Scientist: The target is a DUF306 domain-containing protein from Myroides, with the sequence: MKKTLVLLSAVLALTAVSCKTAGEITTVTVEKKVDMSKKLEGEWVLSSITTPATSGKDMSTLFSMKKPSLTFEVKDKKVYGNDGCNNIHGSFEAKEGNVIKLGDKMASTMMFCEGVADREFMNALNSVTHYDIVEDQLIMRSGDIVVLTFTKK

The starting minibinder is: MLEKVYKKLDKILEEEPEVVQVLVYSKDWKLLLEYADIIIKFLVEKGYDDIKVYVPPKSYTRETTEKEFEKMKEEAKKKGWGATYINLDD

Predicted complex (target, then binder):
């Protein structure tokens, strides 16, 4: 009694299904992505920062010298502004699905401003992964957590 | 003065450093801040993106600032970074 023939048939059937199924199922599920990056253009003034390090303090306490600001030049993928103390210059990348990356390599002045939360602003900015623009508001998120909001100047 | 600053910056850039550090000094605080921003803009236009332009505390003398630069230069050498000192009063 040879059960070998039955096993060979089962193996061939599984192999054929696996090849076809794997090839067709491995295509990436594509979510619809919208490129809103052109709306970044222009100057934005920080209206709120929400992180553990800034908890319990209002904007006037955190940024007594001046409010942080960012100006986007979308065509050239450049961003510049002020972190509440120092002038900053850098680049950004904005992708479909409201994905953004900025703040990890920035040219800056390195001045000391006592009591200004410039470091906390830059840390929050570097953590940002996504953005949303609703009318005159730019909302920046680290994952699902809103960390920065700006108002259009 | 601007030509002298650019000439000194061009010299440090000859080695094509990945990170550029500049310490700026002047007894004239307004002039110091003005040139700190000018230096950043010049280096960005040259294609550098990892730039730090240090502004010493207002209380620092020339001598203190130069001592701080020697520490900065030693650390930059260990890391392969570019470091230069610009005294606007010279």

Colleague: All structures and binding effects discussed here are computed predictions, not laboratory measurements.

Scientist: What would you expect D37G/V55R in the binder to do to binding strength, if anything?

Colleague: Probably weaken it, by the prediction. The binder's Asp37, on helix 2, hydrogen-bonds to target Asn87, while its loop residue Val55 pairs backbones with target Met110 and rests against Met111. The variant has no reliable placement. Glycine cannot make that side-chain bond, and arginine may suit a methionine surface poorly. The starting design remains the incumbent.

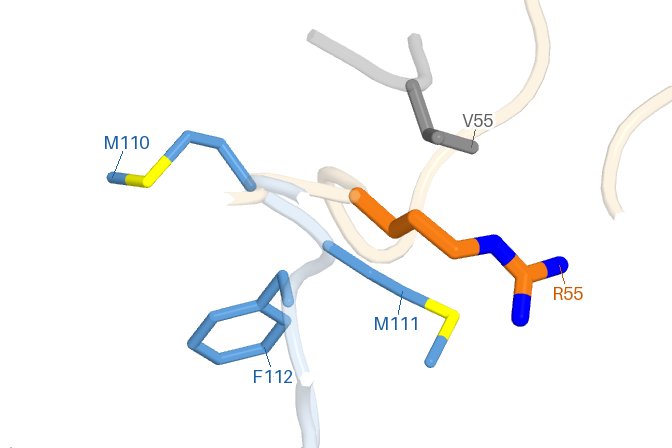
V55R, laid onto the earlier pose near target Met110, Met111 and Phe112, with the old side chain gray, the new one orange and target residues blue. In every panel, a dashed line is a polar contact in that particular model; some don't hold up in repeat predictions, and the text doesn't count them.

Scientist: Is D49E/I51K/K52Y harmful or helpful?

Colleague: Harmful to predicted binding, apparently. The binder's loop residue Asp49 only grazes the target. On strand 2, its Ile51 lies against target Ala107 and pairs backbones with Ser108, and its Lys52 leans on target Met110. The variant cannot be placed with confidence; a charge at the nonpolar Ile51 contact is one possible cause.

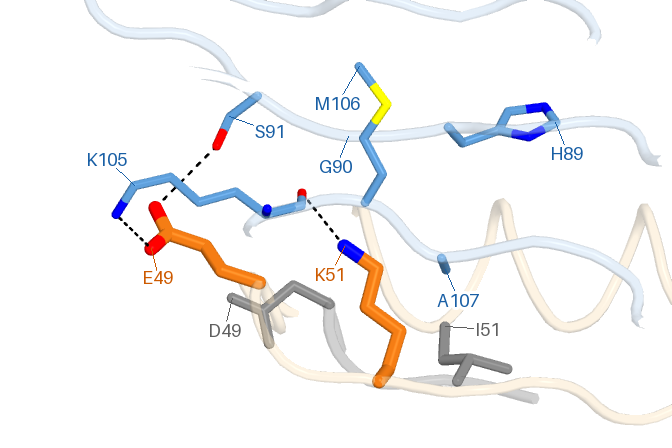
I51K and D49E near target His89, Gly90, Ser91 and Lys105 to Ala107.

Scientist: Would A36L/D37N/V55M disrupt binding?

Colleague: Yes, modelled binding suffers. The binder's Ala36, on helix 2, skims target Thr109, and leucine may crowd that spot. The other mutations remove the charge facing target Asn87 and put a longer side chain beside Met111. With no dependable pose, these explanations stay tentative.

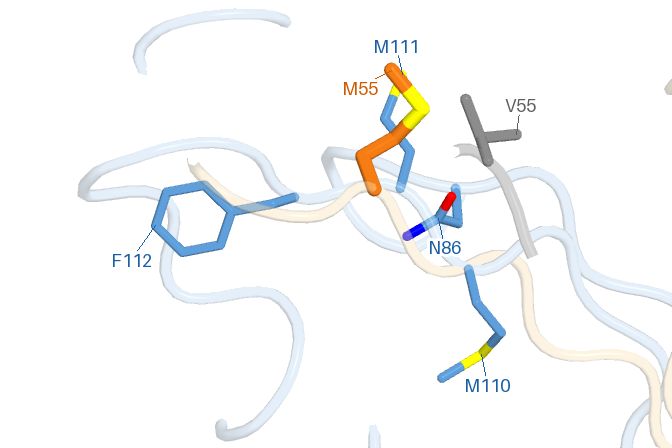
V55M, laid onto the earlier pose near target Asn86 and Met110 to Phe112.

Scientist: If I40L went into the binder, would the complex be more or less stable?

Colleague: Far more stable in the prediction, so this becomes the incumbent. From helix 2, the binder's Ile40 touches target His89, Ala107, Ser108 and Thr109. Leu40 keeps the first three and exchanges Thr109 for Asn87.

Scientist: Why would an isomer matter so much?

Colleague: Leucine branches one carbon farther from the backbone, which may let the helix and strand settle together against the target. New contacts elsewhere support that: binder Val44 meets target His89, binder Val53 meets target Thr109, and binder Lys52 hydrogen-bonds to the backbone of target Met106.

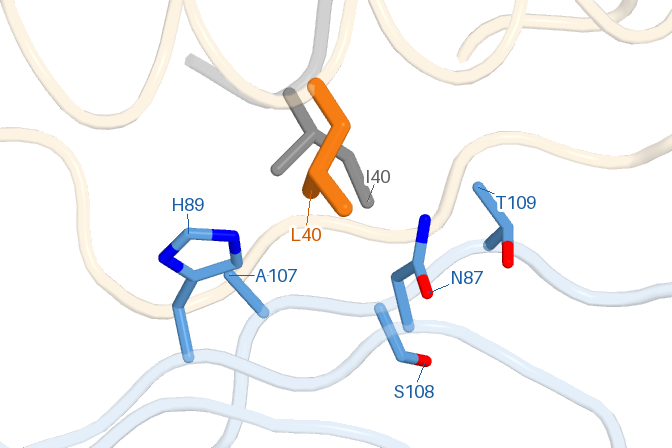
I40L among target Asn87, His89 and Ala107 to Thr109.

Scientist: Is D49A/K52W/Y54M predicted to strengthen or weaken binding?

Colleague: To weaken it greatly. The binder's Ala49 gains contact with target Lys105, and its Trp52 and Met54 lie against target Met110 as their predecessors do. However, Lys52's hydrogen bond to target Met106 disappears, and nonpolar contact may be a poor substitute.

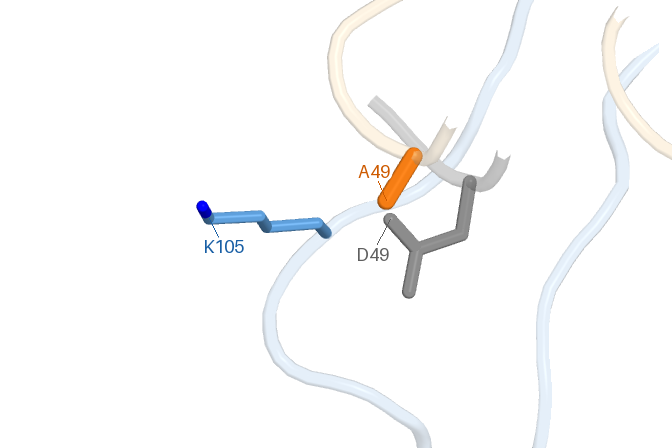
D49A beside target Lys105.

Scientist: Assume D49E/K52E/V53L is introduced. Is binding predicted to drop?

Colleague: Yes, it is. The binder's Glu49 gains a backbone hydrogen bond with target Ala107, and its Leu53 keeps valine's backbone bonds to target Ser108 and Met110. But its Glu52 loses the bond to target Met106 and only brushes Ser108 and Met110. Binder Leu40 also parts from target Asn87, and binder Ile51 from target Ala107, suggesting a wider loosening.

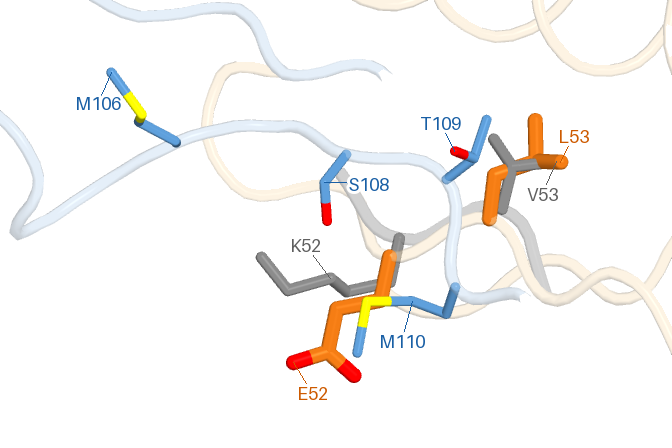
V53L and K52E near target Met106 and Ser108 to Met110.

Scientist: What would you expect from A36S/K52F?

Colleague: Much weaker binding, going by the prediction. The binder's Ser36 grazes target Thr109 just as alanine does. Its Phe52 still touches target Met110 but has no side-chain donor for the Met106 backbone. That makes position 52 the likelier cause, though this trial does not isolate it.

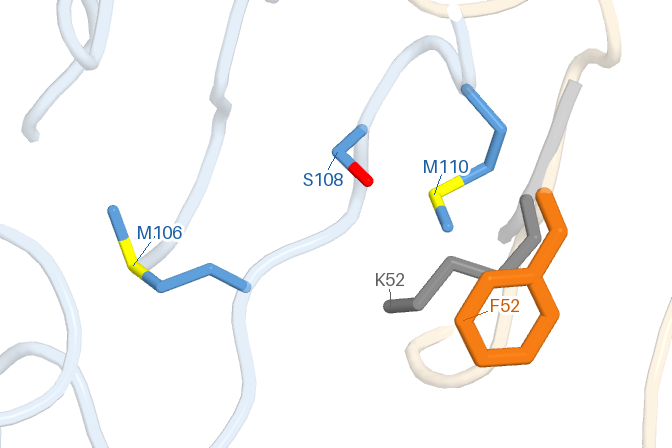
K52F near target Met106, Ser108 and Met110.

Scientist: Does V44H/K52I help or harm?

Colleague: It appears to harm predicted binding badly. In the incumbent, Val44 rests on target His89 and Lys52 reaches target Met106 and Met110; the variant finds no convincing pose. Isoleucine cannot supply lysine's hydrogen bond, and histidine may be too bulky or polar for valine's place.

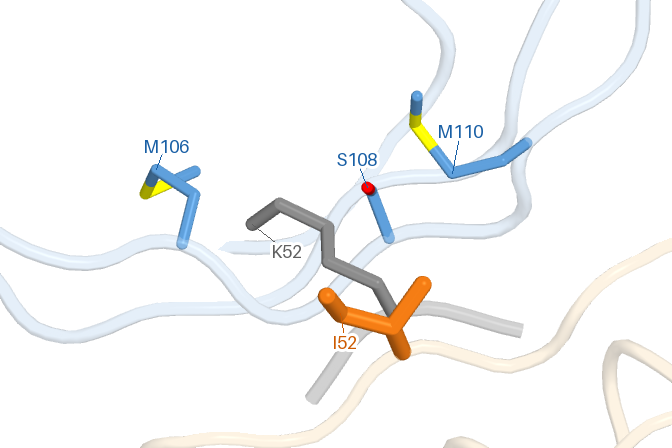
K52I near target Met106, Ser108 and Met110.

Scientist: Would V44E/V53I/V55I disrupt binding?

Colleague: Yes, severely, as modelled. The contacts do not explain it. The binder's Glu44 stays against target His89 and adds a hydrogen bond to it, both isoleucines preserve the valines' contacts, and binder Ile55 also reaches target Thr109. Stripping water from glutamate or crowding position 53 could carry a cost, but that is conjecture.

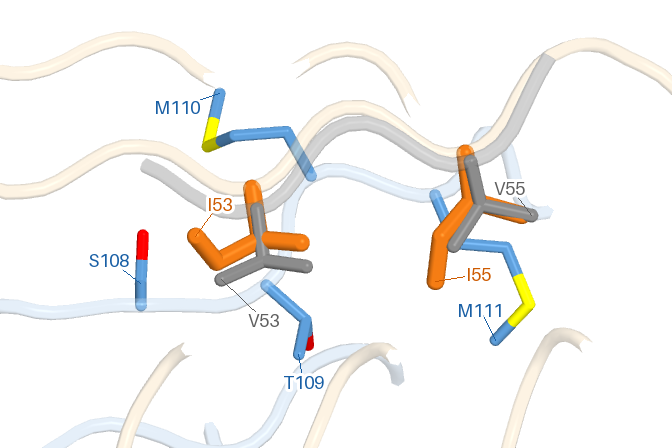
V53I and V55I along target Ser108 to Met111.

Scientist: With A36S/V53F, would the complex be more or less stable?

Colleague: Much less stable, the prediction says. The binder's Val53 pairs backbones with target Ser108 and Met110 while its side chain meets Thr109, which binder Ala36 also skims. The variant's placement is uncertain. A phenyl ring may be too large to let the two backbones stay together.

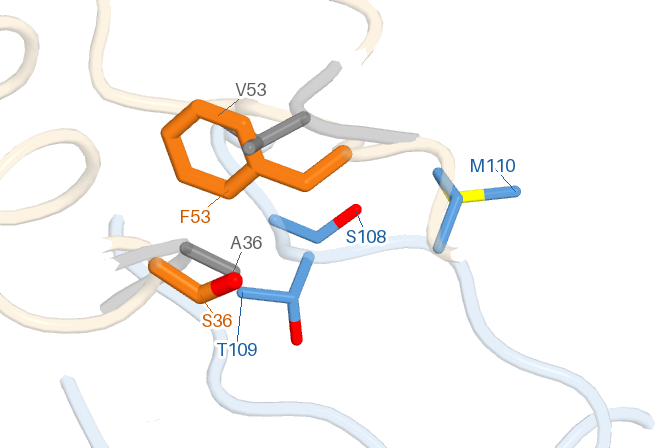
V53F and A36S, laid onto the earlier pose near target Ser108 to Met110.

Scientist: Is L40I/K52V predicted to strengthen or weaken binding?

Colleague: To weaken it sharply, and no trustworthy pose emerges. This reverses the favorable mutation that brings binder position 40 against target Asn87, and removes the lysine that bonds to target Met106. Both losses plausibly contribute.

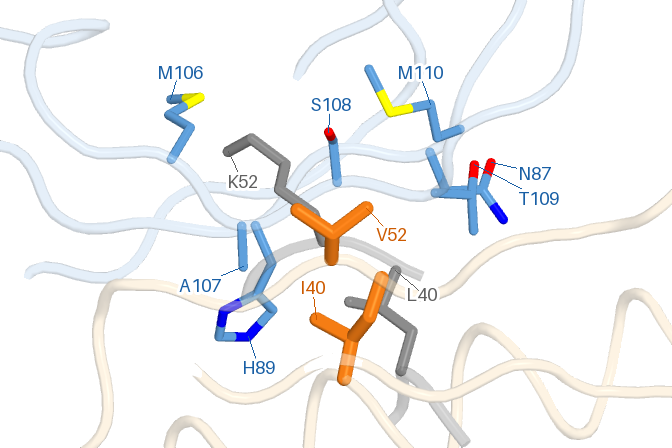
L40I and K52V near target Asn87, His89 and Met106 to Met110.

Scientist: Suppose K41L/V55I goes in. Is binding predicted to drop?

Colleague: No, it is predicted to rise, and both mutations join the incumbent. On helix 2, the binder's Lys41 has no lasting target contact, whereas Leu41 lightly touches target His89. Binder Ile55 keeps valine's backbone bond to target Met110 and its contact with Met111. Extra nonpolar surface may help, but the contacts change little and neither mutation can take sole credit. V55I also appears in a much poorer variant, so a combined result is no verdict on each member.

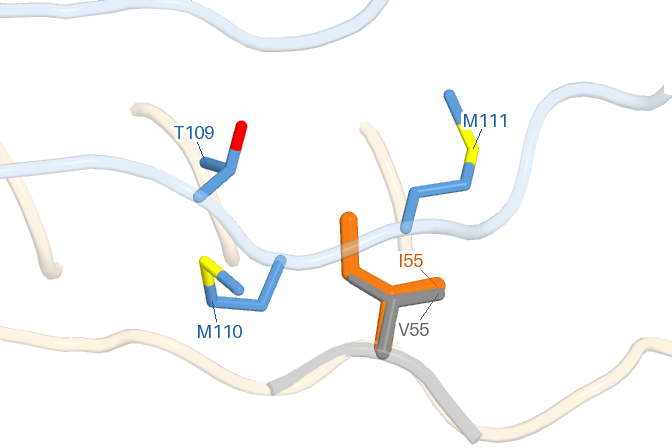
V55I beside target Thr109, Met110 and Met111.

Scientist: What should I12L/D49L/I51V do to binding, if anything?

Colleague: Probably strengthen it, by the prediction, making this the incumbent. The binder's Leu49 forms a backbone hydrogen bond with target Ala107, which Asp49 only grazes. Its Val51 retains isoleucine's contact with target Ala107 and backbone bond to Ser108. Binder position 12, on helix 1, has no steady target contact either way. Longer backbone pairing may contribute, although Glu49 makes the same bond in a losing variant.

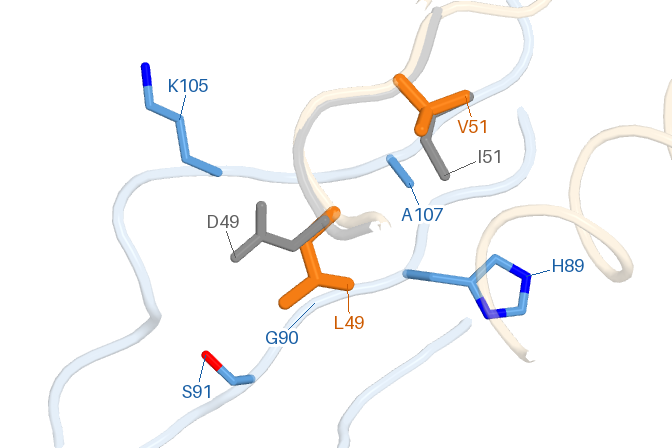
I51V and D49L near target His89 to Ser91, Lys105 and Ala107.

Scientist: Is L40Y/Y48S/K52H harmful or helpful?

Colleague: Very harmful to modelled binding, apparently, with no reliable placement. Tyrosine may overfill the space that binder Leu40 occupies between target His89 and Ala107. Histidine may not reproduce the hydrogen bonds that binder Lys52 now makes to both target Met106 and Ser108. The binder's loop residue Tyr48 only brushes target Ala107, so its part is unclear.

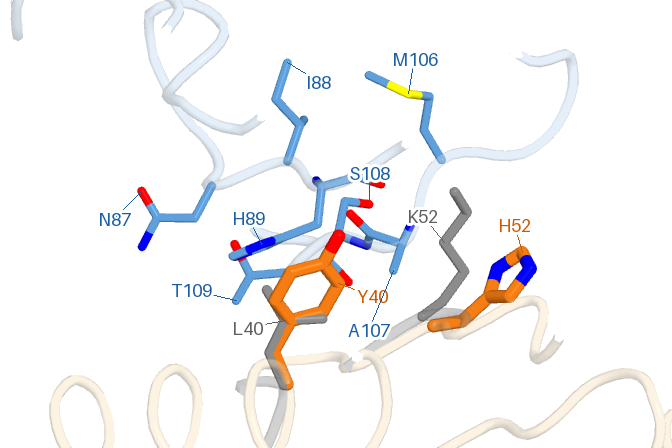
L40Y and K52H, laid onto the earlier pose near target Asn87 to His89 and Met106 to Thr109.

Scientist: Would L40V/L49H/I55T disrupt binding?

Colleague: Yes, predicted binding falls steeply. The binder's Val40 trades target Asn87 for Thr109, echoing the similarly branched Ile40, while binder Val44 loses target His89 and binder Val53 loses target Thr109. The binder's His49 and Thr55 keep their backbone bonds, but threonine gives up isoleucine's contacts with target Thr109 and Met111. Backbone pairing seems to need well-fitted side chains around it.

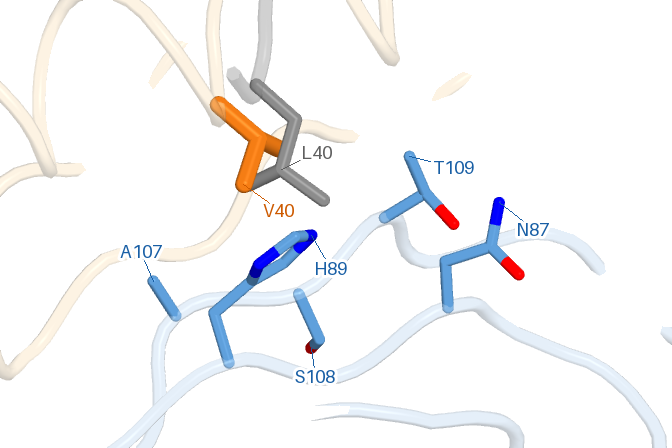
L40V among target Asn87, His89 and Ala107 to Thr109.

Scientist: If Y54V went in, would the complex be more or less stable?

Colleague: About equally stable, as computed, so the incumbent keeps Tyr54. Either side chain on strand 2 lies against target Met110, which suggests that this contact does not require an aromatic ring.

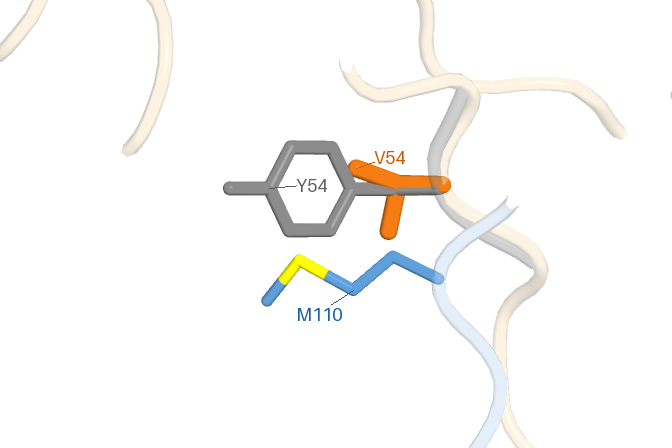
Y54V beside target Met110.

Scientist: Which design comes out best overall?

Colleague: The one carrying I12L/I40L/K41L/D49L/I51V/V55I, predicted to bind far better than the start, with a confidently modelled interface. Its sequence is: MLEKVYKKLDKLLEEEPEVVQVLVYSKDWKLLLEYADIILLFLVEKGYLDVKVYIPPKSYTRETTEKEFEKMKEEAKKKGWGATYINLDD

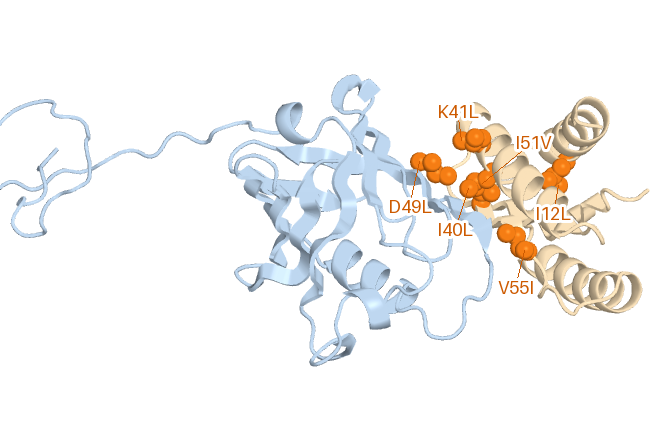
The whole final complex, with the target pale blue, the binder pale orange and side chains that differ from the start as orange spheres.

Scientist: So what does this target want from a binder?

Colleague: The predictions favor a strand and its flanking loops pairing backbones with target Ala107, Ser108 and Met110, through binder positions 49, 51, 53 and 55. The best design has leucine at 49, valines at 51 and 53, and isoleucine at 55, which joins binder Trp29 against target Met111. Binder Lys52 supplies hydrogen bonds to target Met106 and Ser108, while binder position 54 accepts tyrosine or valine.

On the neighboring binder helix, the clearest preference is leucine at 40. Around it, the binder's Asp37 hydrogen-bonds to target Asn87, and its nonpolar Leu41 and Val44 cover target His89.

The predictions disfavor isoleucine at 40, and every variant replacing Lys52 fares worse, though always with other mutations present. With that same caveat, they argue against valine or tyrosine at 40, a large ring at 53, losing Asp37, and polar or charged side chains at 44, 51 and 55.